The target is a DUF1902 domain-containing protein from the Burkholderia cepacia complex.

Target sequence: MSKVKVLALWDADAGVFSARSDDVRGFNVEAETMPELIREIEDMLPEMMRENGMEVGSGVDYEIDAQYHGVAHALEA

Starting minibinder: ESYYERDGDVLRPYFDLRGSRISDEEKERFLENLDEFMRRFEEDPEYRGMELSIRVRIRKVGRERREAQ

The two are predicted to dock like this:
Amino acid sequence: MSKVKVLALWDADAGVFSARSDDVRGFNVEAETMPELIREIEDMLPEMMRENGMEVGSGVDYEIDAQYHGVAHALEA
Amino acid sequence: ESYYERDGDVLRPYFDLRGSRISDEEKERFLENLDEFMRRFEEDPEYRGMELSIRVRIRKVGRERREAQ
């Protein structure tokens, strides 16, 4: 209740990270890299919270939990 | 705080950034280190065929701990 939780997973079929939140309806952010994803989440989260009628003070307490699962395919030189 | 655990053919790094005042510089450095790690994992032949399971947590709290519920 005191903070918004955002979960992000790598979607291998789409080739992007996809982030959602059970606390904020309709929040959906996609990005090709984890740094881009986290920046998009921070940029969009306050606005989406406002659209959901949630309190957005001078700062938003949040937790981003992002996971990537994959196999390394290091290339031969 | 970051650490990693290796369990056979599985590498489980954990990247954690927490604070009430996370500066843009701290955040950018954290993300650059994460990106560099993921790139090295893809490029270094030592990791070929290994499974990577990354967990990243960024926690910004508006106040320190005065309002814990």

All structures and binding effects described here are computed predictions, not laboratory measurements.

The first candidate carries L52D and K60R, both in the binder's third strand. L52 rests on target Y68 and pairs backbones with G70, while K60 packs and pairs with target Y62. As far as predicted binding goes, the mutations are severely detrimental. The model cannot place this variant with confidence. Putting a carboxylate against an aromatic ring seems a likelier cause than the conservative K60R. The starting design remains the parent, on which further mutations are made.

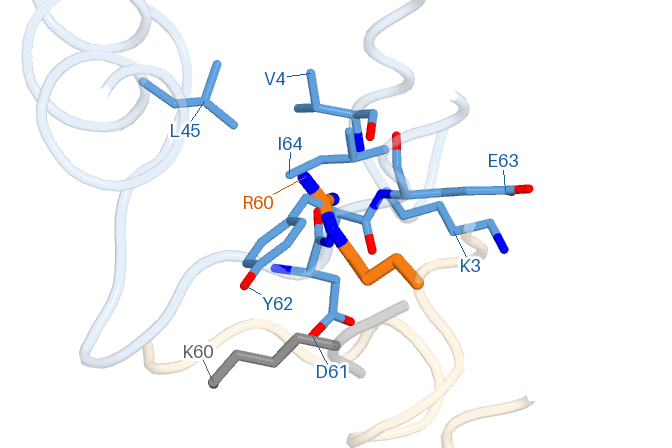
K60R laid onto the parent's pose, with the old side chain gray, the new one orange, and target residues including D61, Y62 and E63 blue. Only one of the repeated predictions is pictured each time, with dashes for its possible hydrogen bonds; only those that persist from model to model count as bonds in the text.

K60M and V61E alter the same strand, where K60 lies against target Y62 and V61 grazes target D61. By the model's reckoning, this variant is about as good a binder as the parent, which stays. M60 keeps the packing and backbone bond, and E61 remains peripheral. The lysine's charge therefore appears dispensable.

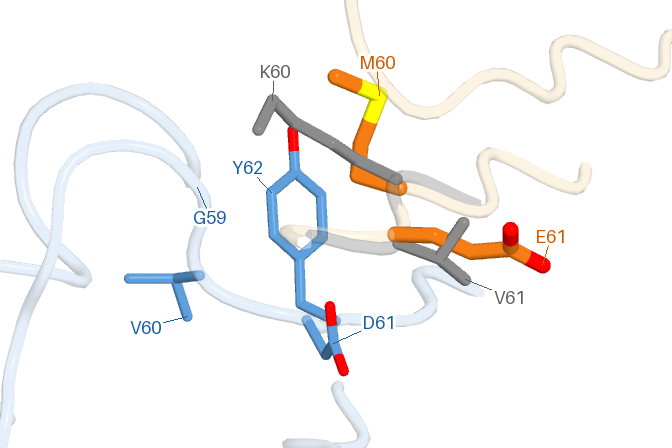
K60M and V61E beside target G59, V60, D61 and Y62.

In the binder's first helix, D35N changes a residue touching target P35, and F41G removes a ring lying on target V71 and A72. If both are made, binding is likely to be far poorer. No reliable complex emerges. Glycine both forfeits nonpolar packing and tends to destabilize helices, making it the stronger suspect, though its effect is not isolated.

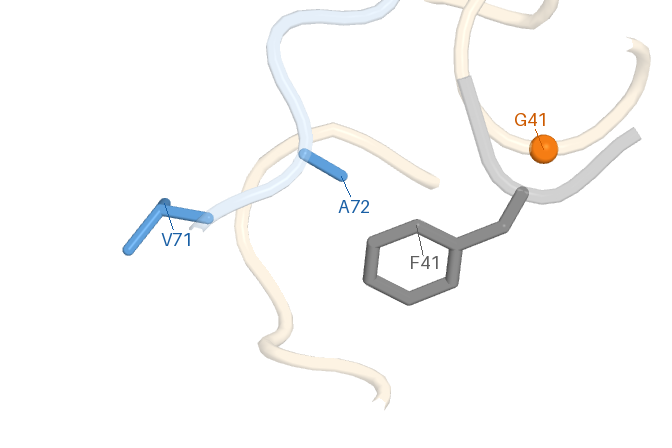
F41G laid onto the parent's pose, with target V71 and A72.

K60F and G62A sit at the end of the third strand, where K60 contacts target Y62 and the G62 backbone hydrogen-bonds to target D61. The computed verdict is a large improvement, and this candidate becomes the parent. F60 keeps its hold on target Y62 and also reaches I38. A62 nestles against target P46 and Y62 and pairs backbones with V60. Elsewhere, binder R18 gains a salt bridge to target E63, while binder K27 and E28 lose theirs to target E42 and R39. Fuller nonpolar packing plausibly outweighs those losses, but neither mutation can be credited alone.

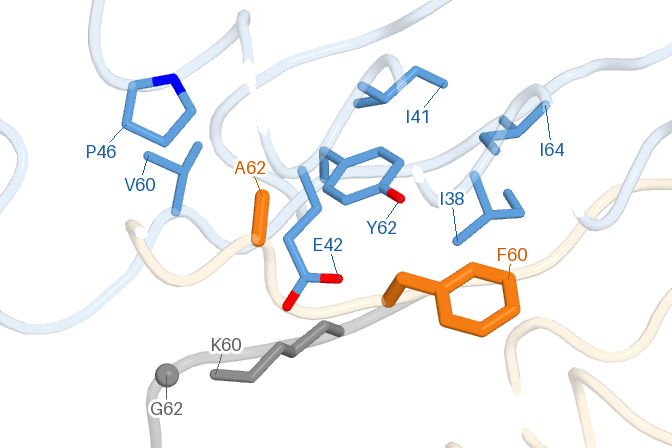
K60F and G62A among target I38, P46, V60 and Y62.

L52K comes with I58M. L52 covers target Y68, whereas I58 mainly contributes backbone pairing with target I64. For binding to the target, the combination is predicted to be highly detrimental. Both positions keep their backbone bonds, but K52 no longer packs against Y68. Together with the L52D candidate, this suggests that position 52 needs a nonpolar side chain as well as strand pairing, although M58 may contribute.

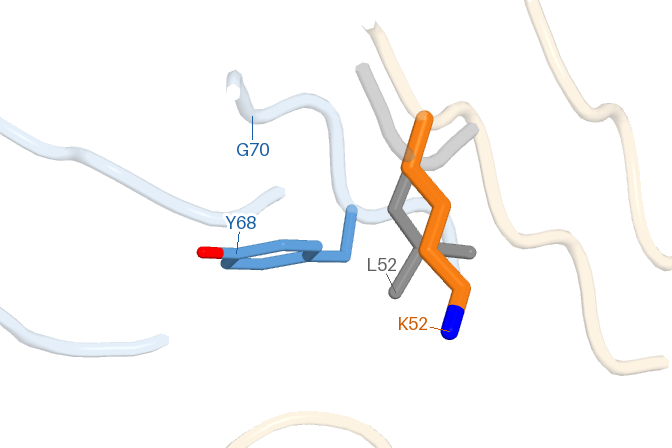
L52K next to target Y68 and G70.

M38R replaces a helix methionine that touches target F17, M34 and Y68, and R59N replaces a strand arginine salt-bridged to target E63. The model rates this variant about level with the parent, so neither mutation is kept. R38 lies along target W10 and Y68 and hydrogen-bonds to the backbone of target E32. N59 leaves E63 for target K3. A gain at one site may offset a loss at the other, or both may matter little.

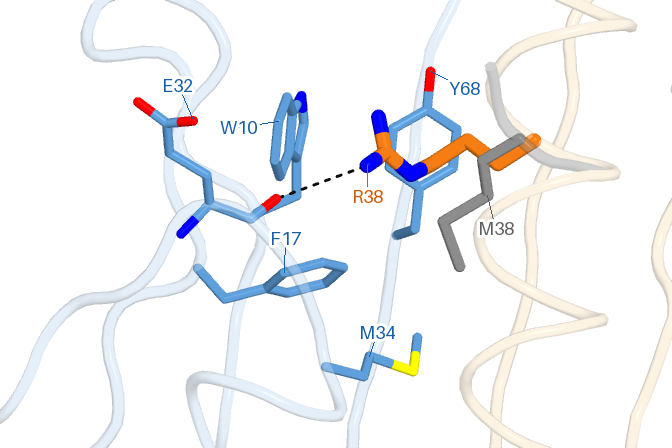
M38R with target W10, F17, E32, M34 and Y68.

The next candidate combines R48I, at a loop residue touching target A74, with F60W, at the ring against target I38 and Y62. With these mutations, binding is expected to be much poorer. I48 still touches A74, and W60 keeps the old contacts while adding a hydrogen bond to target E42. However, binder R18 loses target E63, and binder L31 loses target M34. The bulkier indole may unsettle the wider interface, or the loop may need its arginine; the local contacts do not explain the drop.

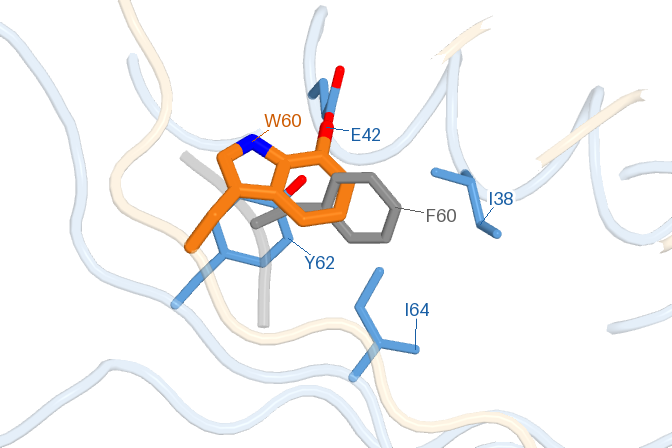
F60W among target I38, E42, Y62 and I64.

L31S and F41L both lie in the first helix. L31 sits against target M34, P35 and I38, and F41 against target A72. The prediction is binding greatly weakened relative to the parent. The model finds no dependable binding arrangement. Serine is probably too small and polar for that hydrophobic patch, and leucine may not replace the ring, so either change could loosen the helix.

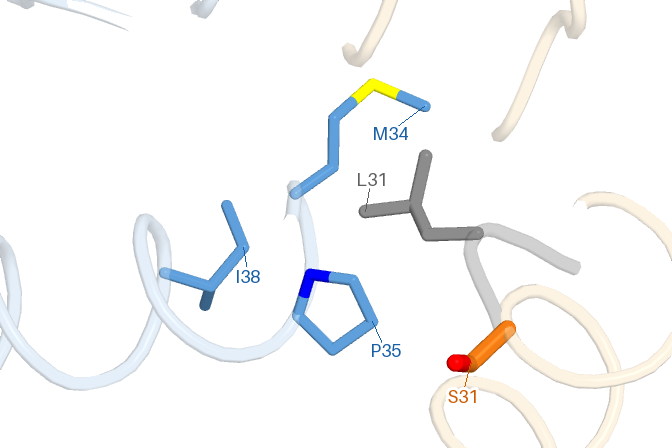
L31S laid onto the parent's pose, with target M34, P35 and I38.

I54K and V61F return to the strand, where I54 packs and pairs with target Y68 and V61 touches target G59. In terms of modelled binding, they are strongly detrimental. F61 spreads across target S58 through D61, but K54 keeps only its backbone bond. The binder shifts, and its R18 trades target E63 for D61. As at position 52, losing nonpolar contact with Y68 is a plausible cause, though the new ring could also drive the shift.

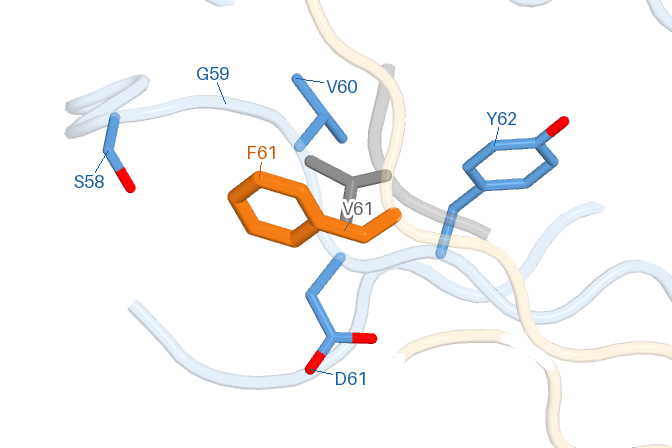
V61F along target S58, G59, V60, D61 and Y62.

R18E reverses the charge of a loop residue salt-bridged to target E63, and L52V shortens the leucine on target Y68. By the model's estimate, the variant is a weaker binder than the parent. E18 makes no lasting target contact, and V52 pairs with target G70 without reaching Y68. Charge repulsion and insufficient side-chain length are both reasonable explanations.

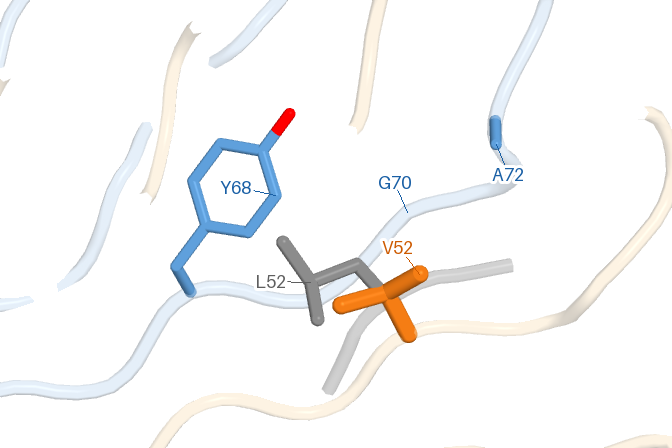
L52V near target Y68, G70 and A72.

M38R is now paired with the strand mutation S53Y. The parent's M38 contacts target F17, M34 and Y68, and its S53 hydrogen-bonds to target H69. If these are made, binding is likely to be better, and the candidate becomes the parent. R38 again finds target W10, Y68 and the E32 backbone. Y53 retains a hydrogen bond to H69 and adds packing against it, and binder E51 also bonds to that histidine. Since M38R with R59N is neutral, the difference probably reflects the tyrosine, the retained R59, or both.

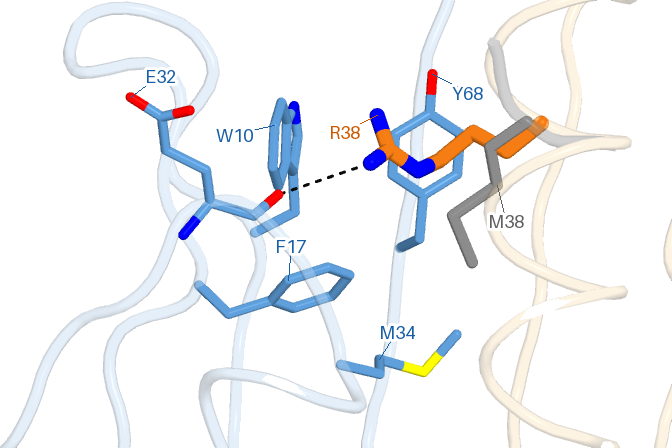
M38R amid target W10, F17, E32, M34 and Y68.

R48L and R59N each replace a binder arginine. R48 only brushes target A72, A74 and E76, while R59 lies on target E63, near the like-charged K3. The computed call is weakened binding relative to the parent. L48 settles against target H73 and A74, and N59 again touches K3 instead of E63. Removing positive charge near acidic target residues may cost more than the new packing returns.

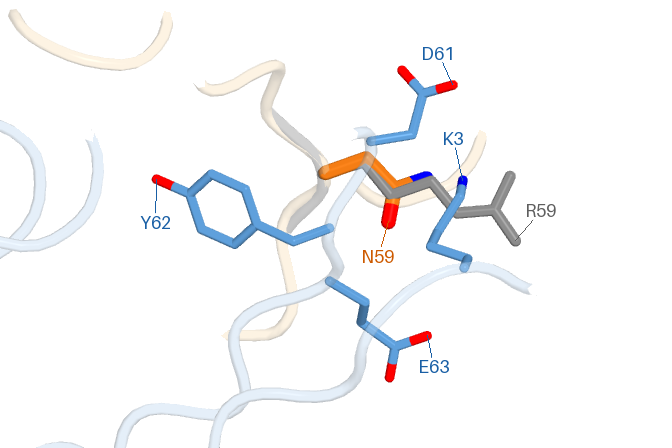
R59N with target K3, D61, Y62 and E63.

Y53P and I58Y both fall within the pairing strand. Y53 packs and hydrogen-bonds with target H69, and I58 pairs with target I64. Where predicted binding is concerned, the pair is very detrimental. P53 touches H69 without the hydrogen bond, and Y58 adds nothing to the backbone pairing. Binder L34 and E64 also lose target M34 and P46, respectively. Proline lacks an amide hydrogen and suits strands poorly, so it may distort this one, though the bulk of Y58 could also matter.

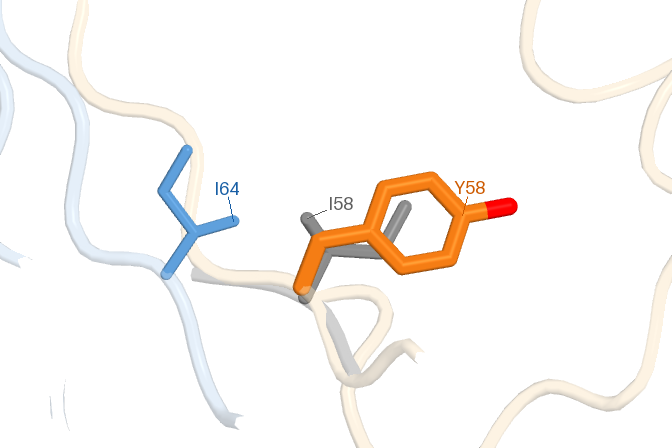
I58Y beside target I64.

I58L changes the residue paired with target I64, and F60Y adds a hydroxyl to the ring on target I38 and Y62. The model judges this variant roughly as good a binder as the parent, which is retained. Both new side chains pack against I64, while binder L31 loses target I38 and binder R57 loses its salt bridge to target D65. Substitutions of similar size and character appear tolerated here.

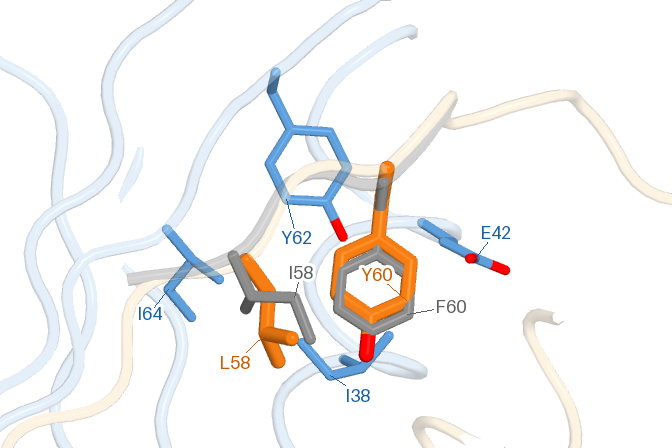
F60Y and I58L among target I38, E42, Y62 and I64.

R38L replaces the helix arginine that meets target W10, Y68 and E32, and R55L the strand arginine that bridges to target D65 and lies on Q67. With both in place, binding is expected to be poorer. L38 retains only Y68 and L55 only Q67, and binder I54 stops packing on Y68. Leucine probably lacks the reach and polar tip useful at one or both sites.

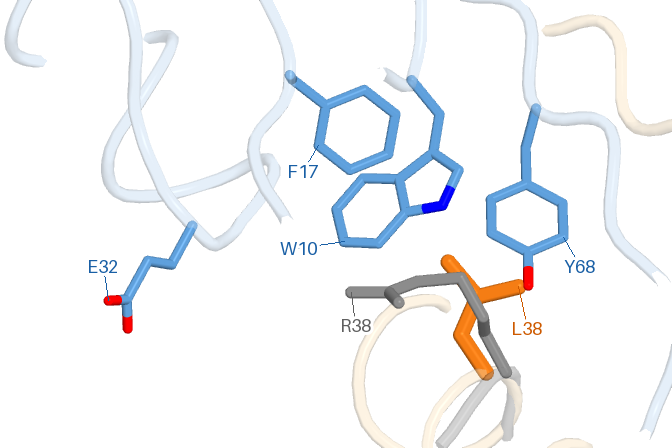
R38L near target W10, F17, E32 and Y68.

R38K accompanies E51P. R38 packs on target W10 and Y68 and bonds to the E32 backbone, while the strand residue E51 bonds to target H69 and touches V71. The predicted result is weaker binding than the parent's. K38 keeps the aromatic contacts but not the hydrogen bond. P51 scarcely meets the target, and binder Y53 loses its bond to H69 too. Lysine may be an incomplete substitute for arginine, but a strand proline could equally explain the loss.

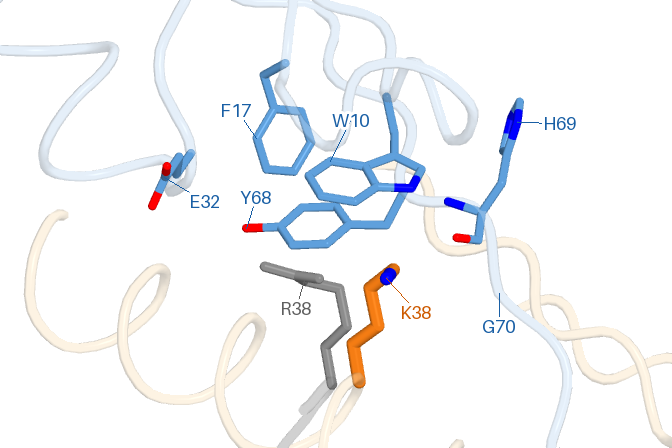
R38K with target W10, E32, Y68 and H69.

The best design overall carries M38R, S53Y, K60F and G62A. It has a confidently modelled interface and is predicted to bind far better than the start.

Final sequence: ESYYERDGDVLRPYFDLRGSRISDEEKERFLENLDEFRRRFEEDPEYRGMELYIRVRIRFVARERREAQ

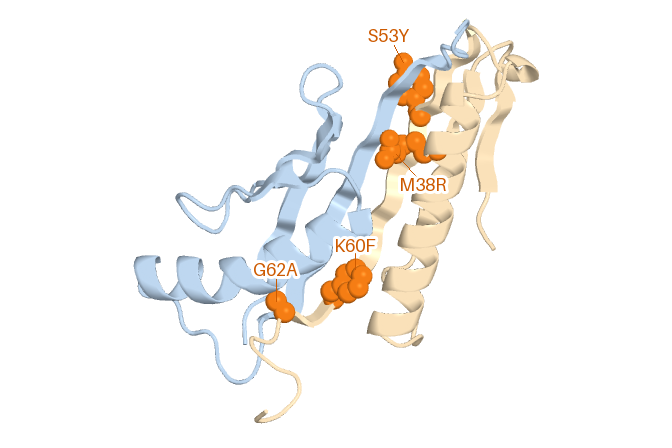
The final complex, with the target pale blue, the binder pale orange, and the side chains from M38R, S53Y, K60F and G62A as orange spheres.

The predictions favor a binder whose third strand pairs along target V60 to A72, reinforced by well-fitted side chains. Because mutations come in pairs, individual preferences are inferences. Binder L52 and I54 supply nonpolar cover for target Y68, and binder E51 and Y53 engage target H69. Phenylalanine or tyrosine at binder position 60 suits target I38 and Y62, with alanine at binder 62 against target P46 and isoleucine or leucine at binder 58.

On the binder's helix, the predictions favor hydrophobic L31 and F41, and an arginine at 38 that reaches target W10 and the E32 backbone. Binder arginines 18, 55, 57 and 59 complement target E63 and D65, and binder R48 is safest retained. The changes to avoid are charges at binder 52 or 54, prolines in the pairing strand, smaller residues at 31 or 41, and possibly tryptophan at 60.